# Editing a minibinder against an Oceanotoga P-II protein

The target is a nitrogen regulatory protein of the P-II family from Oceanotoga.

Target sequence: MNEKIAILLIVERGKADKIVESANKNGAKGATILYGRGTGKNDNKKLFNIKVESSKEIILMIVDKDDYSKMYKILLKSGEIEKPGKGIIFSIPVFDFMGLEFRND

Starting binder: SANELRQTREGEGRHFFDGREEKIKVRLTATLTDEALRLKYRFTFPDGRVIRITLRKKRKDMSEALLSVIEEALKSNDLVEYFGISLDN

Modelled complex:
Amino acid sequence: MNEKIAILLIVERGKADKIVESANKNGAKGATILYGRGTGKNDNKKLFNIKVESSKEIILMIVDKDDYSKMYKILLKSGEIEKPGKGIIFSIPVFDFMGLEFRND
Amino acid sequence: SANELRQTREGEGRHFFDGREEKIKVRLTATLTDEALRLKYRFTFPDGRVIRITLRKKRKDMSEALLSVIEEALKSNDLVEYFGISLDN
């Protein structure tokens, strides 16, 4: 069984599609894009979405360890994380994984 | 003494695999203890499949900057801001 590592990017709203597209062009087989979009059905939905900022988007990408370094660099560059205030990238080991289907048709 | 910071949020996401995208429901429980950060994801797919992923990073393996961001997110109820999970289902 191949060891897996997760790469998480937290970027500004609207940035994740470009980053995922870049990853796909560079051989990514799968990724999960997690994005929050407050589409609350009422405006006083706790108003928690307004304190200051727009929503963020998260890319969660699970890769084999052999592919990690390449994919990390692609994500870092496409997300412009090297620039201040553009986002956060970090890796986090996969501890447990159940019911997984990286669809291999 | 803050022994444990923990939040659970639910939201939506997109799962991409091999050129195919699916809209998924996401539940995330983030827990930060004195020893580690744990992120427990539960993805529910349109056909009812469920995938659970537990990610764990030891506290000692996190930079001070990353740790500060995570602590603030968990203390301030800003989990959506930092982990992208919408509160609106």

All structures and binding effects here are computed, not measured.

## Gly13 to Ala, Arg56 to Glu, Ser86 to Ala

In the binder, Gly13 on strand 1 grazes the target, Arg56 on strand 4 pairs backbones with target Pro93, and loop residue Ser86 hydrogen-bonds to target Arg37. With these edits, predicted binding worsens, so the start remains the working design.

The pose shifts. Ala13 meets target Leu34, Ala86 meets Tyr35 and Glu56 keeps the pairing, but binder Tyr41 and Phe43 lose some packing, which may explain the cost.

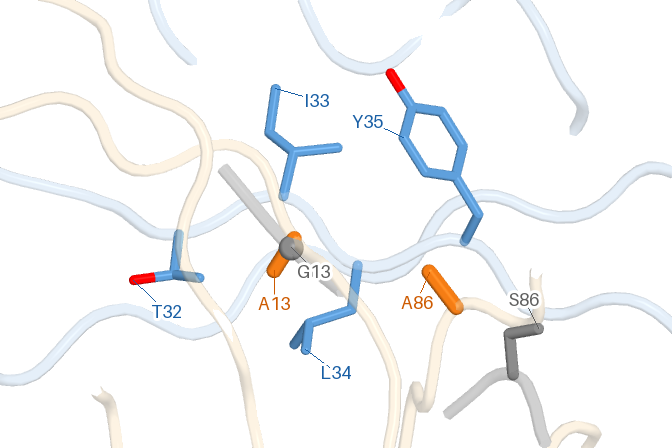
Ser86 to Ala and Gly13 to Ala near target Leu34 and Tyr35, with the old binder laid onto the new pose (old side chains gray, new orange, target blue). In every panel, a dashed line is a polar contact in that particular model; the text goes by what most predictions agree on, which may be fewer bonds.

## Lys57 to Gln, Ser86 to Ala

Lys57 on strand 4 hydrogen-bonds to the backbone of target Ser91 and lies against Ile92 and Pro93; Ser86 touches target Gly36 and Arg37. This variant wins on predicted affinity and becomes the working design.

Gln57 keeps only target Pro93, and Ala86 has no stable partner. The contacts do not explain the gain.

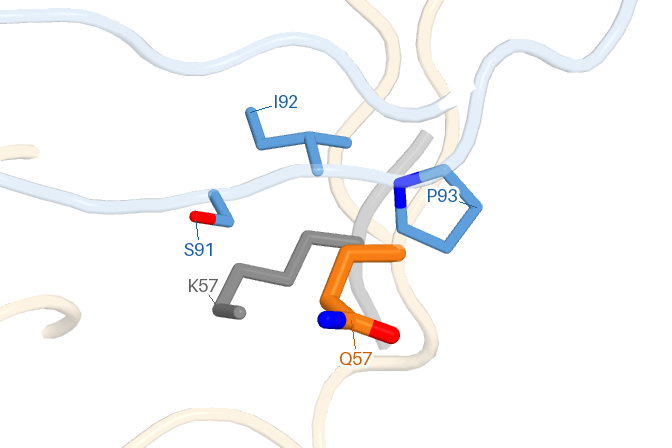
Lys57 to Gln beside target Ser91, Ile92 and Pro93.

## Ile51 to Met, Leu74 to Arg

Ile51 on strand 4 rests on target Gly99, while Leu74 in helix 1 makes no lasting contact. The edits are expected to raise affinity, and both are kept.

Met51 reaches target Glu101. The pose shifts, giving up some strand contacts while helix 1 gains target Ile10, Phe90 and Ile92. Better burial of that hydrophobic patch may be the benefit.

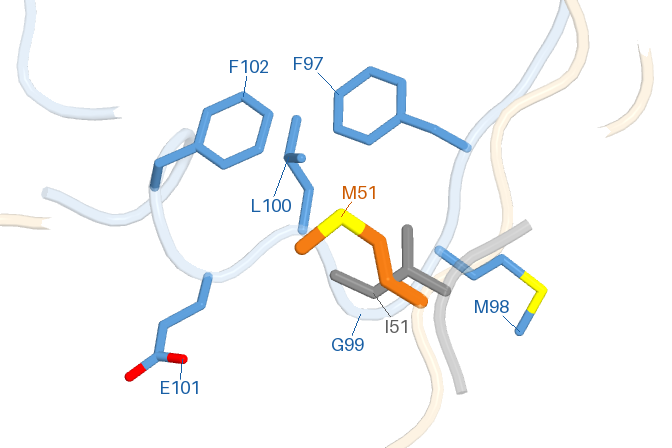
Ile51 to Met alongside target Phe97 through Phe102.

## Phe17 to Trp, Arg49 to Tyr

Phe17 on strand 1 contacts target Lys29 and Phe102; Arg49 on strand 4 brushes target Glu101. Modelled binding roughly holds, and neither edit is kept.

Both new rings settle against target Arg103, apparently trading one set of contacts for another of similar worth.

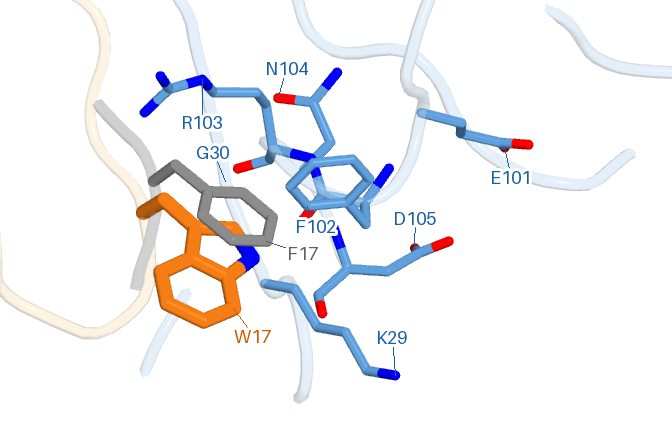
Phe17 to Trp near target Lys29, Phe102 and Arg103.

## Ile53 to Trp, Thr54 to Phe, Ala86 to Trp

On strand 4, Ile53 touches target Ile62 and Phe97, and Thr54 pairs with target Phe95 and Asp96. Ala86 now pairs with target Tyr35. The variant about ties on predicted affinity and is set aside.

All three rings reach more target residues, and position 54 keeps its backbone bonds. Extra bulk seems tolerated but unrewarded.

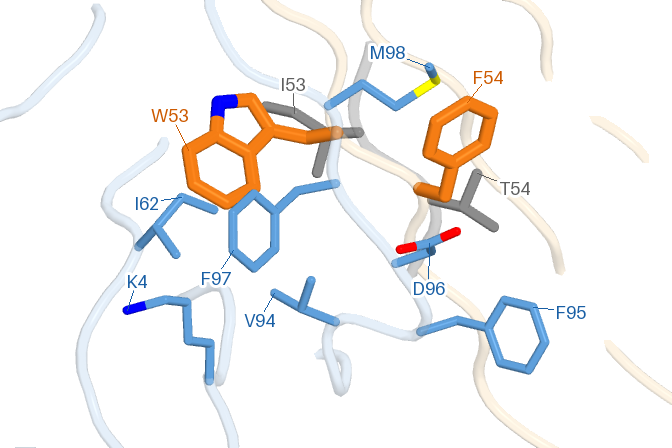
Thr54 to Phe and Ile53 to Trp near target Lys4, Ile62 and Val94 through Met98.

## Gly13 to Ala, Phe17 to Leu, Ile85 to Ala

Gly13 and loop residue Ile85 only skim the target around Tyr35, while Phe17 leans on target Lys29 and Phe102. These edits are expected to raise affinity, and all enter the working design.

Ala13 rests on target Leu34, whereas Leu17 and Ala85 hardly engage. Binder Phe43, Phe45 and Arg49 gain packing, though some backbone bonds go. Alanine may steady the strand better than glycine, but its share is not isolated.

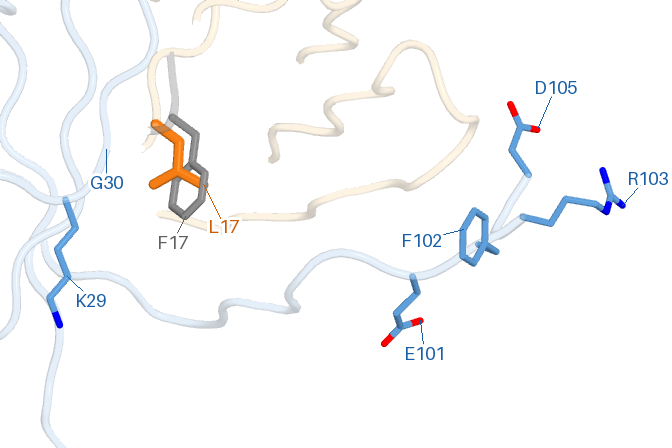
Phe17 to Leu near target Lys29, Gly30 and Phe102.

## Phe43 to Ile, Val69 to Ile

Phe43 on strand 3 covers target Thr32, Leu34 and Leu60; Val69 in helix 1 sits among target Ile10, Ile88 and Phe90. Predicted binding worsens, and the edits are dropped.

Ile43 scarcely reaches target Thr32, and Ile69 retains only Phe90. Both remain hydrophobic, so the trouble is probably shape.

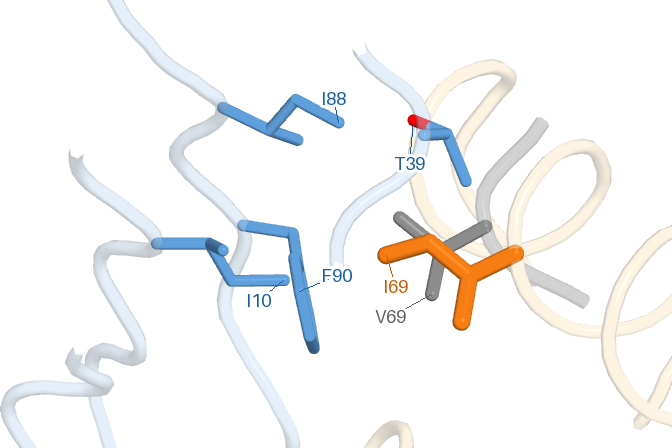
Val69 to Ile near target Ile10, Ile88 and Phe90.

## Arg52 to Lys, Asp78 to Glu

Arg52 on strand 4 pairs with target Met98, and loop residue Asp78 forms a salt bridge with target Arg37. The variant is about level on computed affinity, so the working design stands.

Lys52 keeps the backbone bond, though near the like charge of target Arg103. Glu78 loses the bridge, which therefore seems dispensable.

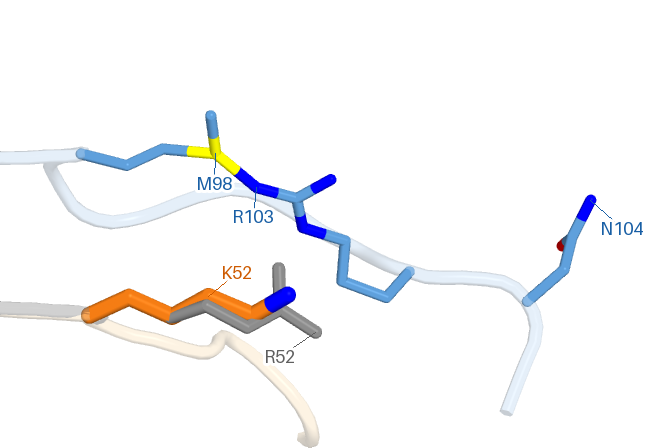
Arg52 to Lys near target Met98 and Arg103.

## Leu37 to Phe, Asp88 to Leu

Leu37 on strand 3 grazes target Ile92. Asp88, in the tail, makes a salt bridge with target Arg13 and touches Tyr35. The edits are expected to leave affinity essentially intact and are not adopted.

Phe37 stays marginal, and Leu88 keeps only target Tyr35. New packing by helix 1 may offset the lost charge pairing.

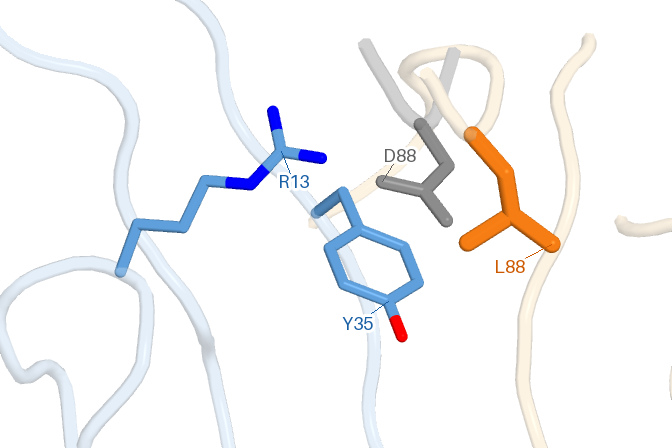
Asp88 to Leu beside target Arg13 and Tyr35.

## Glu81 to Asp, Asp88 to Asn

Glu81 in helix 2 holds target Arg37 through backbone and charge, while Asp88 bridges to target Arg13. Predicted binding changes little, and the working design stays.

Asp81 moves its salt bridge to target Lys56, and Asn88 hydrogen-bonds to target Arg13 and Tyr35. This polar region appears to offer interchangeable partners.

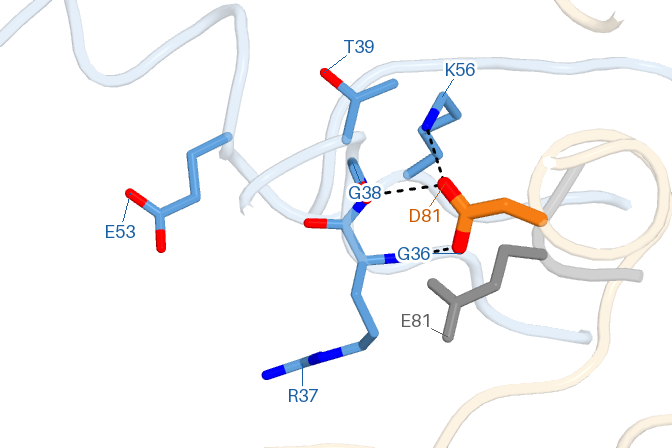
Glu81 to Asp near target Arg37, Gly38 and Lys56.

## Phe43 to Tyr, Glu81 to Asp

Phe43 spans target Thr32, Leu34 and Leu60, and Glu81 engages target Arg37. This design roughly ties on modelled affinity and is not carried forward.

Asp81 again finds target Lys56. Tyr43 leaves the leucines but, unlike isoleucine, stays against target Thr32 and adds a hydrogen bond, perhaps compensating.

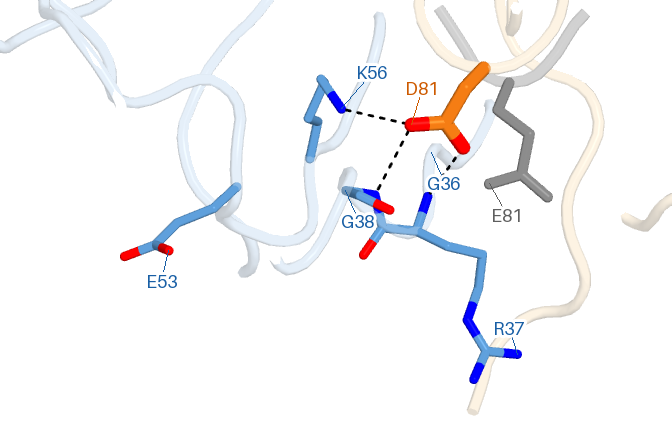
Glu81 to Asp beside target Gly36 through Gly38 and Lys56.

## Arg42 to Ala, Gly84 to Ala

Arg42 on strand 3 has no steady partner, and loop residue Gly84 skims target Leu34, Tyr35 and Ile58. The alanines are expected to lower affinity and are discarded.

Neither gains a firm contact, and binder Arg14, His15 and Val26 lose interactions with target Tyr35, Thr32 and Leu34, respectively. The loop may need glycine's flexibility, or alanine may weaken strand 3.

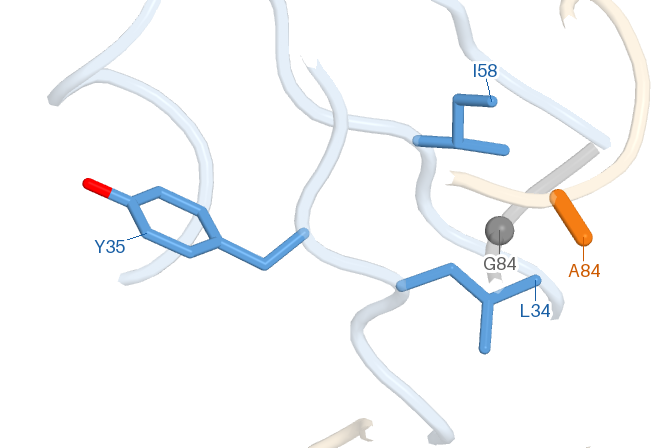
Gly84 to Ala near target Leu34, Tyr35 and Ile58.

## Leu39 to Ser, Phe45 to Leu, Arg49 to Phe

On strand 3, Leu39 brushes target Ile92 and Phe45 contacts target Leu100. Arg49 now lies along target Leu100 through Phe102. Predicted binding worsens sharply, and the edits are dropped.

No reliable pose emerges, so new contacts cannot be read. Serine in place of a hydrophobic strand residue could destabilize the binder, but the other edits may contribute.

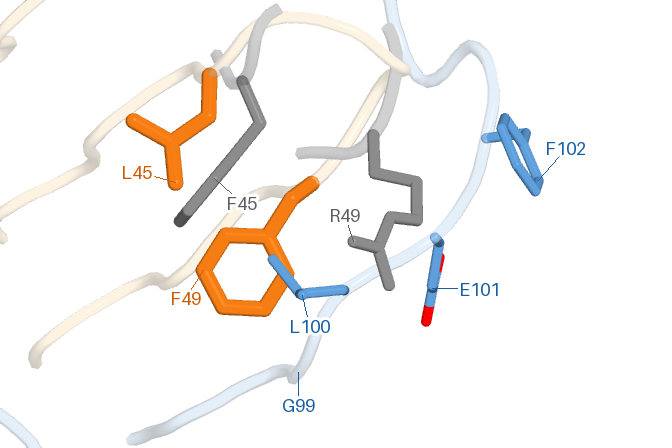
Arg49 to Phe and Phe45 to Leu, laid onto the earlier pose, near target Gly99 through Phe102.

## Tyr41 to Trp, Asn77 to His

Tyr41 on strand 3 sits against target Leu34 and Leu60; loop residue Asn77 has no regular contact. Predicted affinity about matches the working design, which is retained.

Trp41 adds target Leu8, and His77 stays unengaged. Hydrogen bonds lost at target Tyr35 and Pro93 may cancel the extra packing.

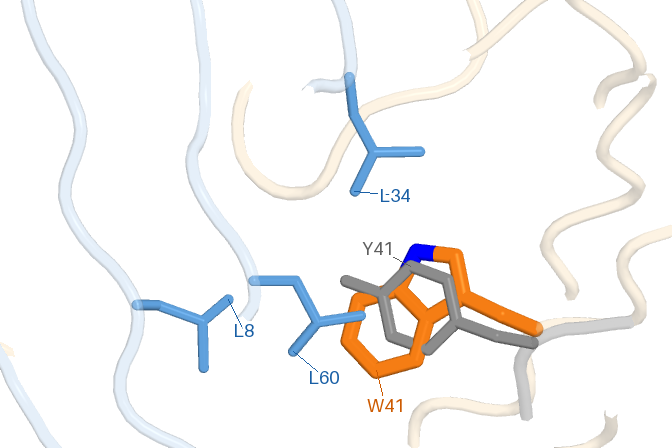
Tyr41 to Trp among target Leu8, Leu34 and Leu60.

## Arg42 to Tyr, Phe45 to Trp, Asp88 to Ser

Arg42 lacks a target partner, Phe45 touches target Leu100, and Asp88 engages target Arg13 and Tyr35. These edits are expected to leave affinity much the same and are not kept.

Tyr42 hydrogen-bonds to target Arg103, Trp45 keeps Leu100, and Ser88 keeps Tyr35 without the salt bridge. Gains and losses plausibly balance.

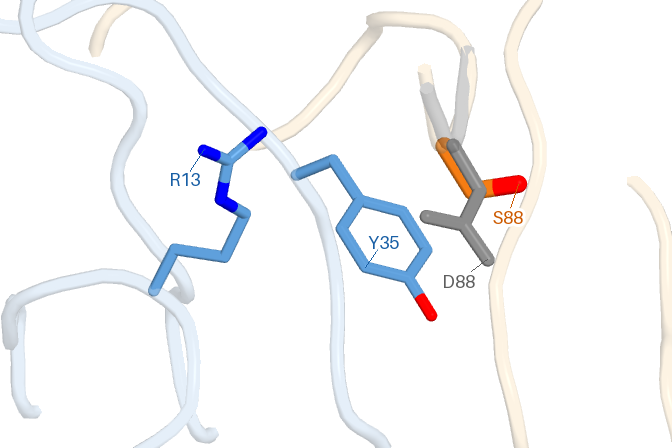
Asp88 to Ser beside target Arg13 and Tyr35.

## Leu17 to Phe, Gln57 to Glu

Leu17 lightly touches target Lys29 and Gly30, and Gln57 rests on target Pro93. Computed binding more or less holds, leaving the working design unchanged.

Phe17 regains target Lys29, and Glu57 keeps Pro93. This hints that Leu17 was not the main source of the earlier gain.

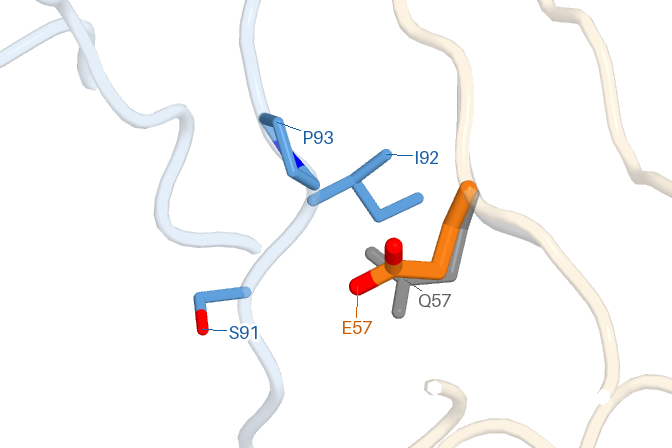
Gln57 to Glu beside target Ser91, Ile92 and Pro93.

## The resulting design and what the target wants

The best design carries Gly13 to Ala, Phe17 to Leu, Ile51 to Met, Lys57 to Gln, Leu74 to Arg, Ile85 to Ala and Ser86 to Ala. It is predicted to bind far better than the start, with a confidently modelled interface.

Final binder: SANELRQTREGEARHFLDGREEKIKVRLTATLTDEALRLKYRFTFPDGRVMRITLRQKRKDMSEALLSVIEEARKSNDLVEYFGAALDN

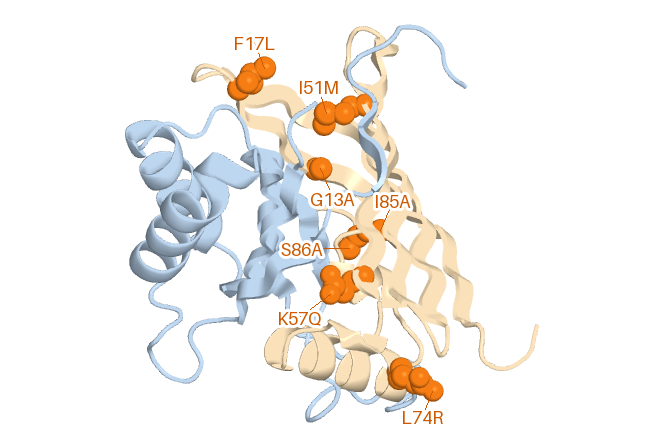
The final complex, with the target pale blue, the binder pale orange and the changed side chains as orange spheres.

The predictions favor a binder that pairs backbones with two target stretches: binder Arg14 and Phe16 with target Ile33 and Ala31, and binder strand 4 with target Pro93 through Glu101. They also favor well-fitted hydrophobic side chains: aromatics at binder positions 41 and 43 over target Thr32, Leu34 and Leu60, nonpolar residues at binder 51, 53 and 55, and binder Leu66 and Val69 around target Phe90. The salt bridges from binder 78, 81 and 88 look negotiable, and larger rings bring no clear benefit.

The changes to avoid come only from combined edits, so each is a suspect: isoleucines at binder 43 and 69, alanines at 42 and 84, and above all Ser39 with Leu45 and Phe49. Binder Arg56 is also worth keeping over glutamate, since both edits that accompanied that swap reappear in designs predicted to bind better.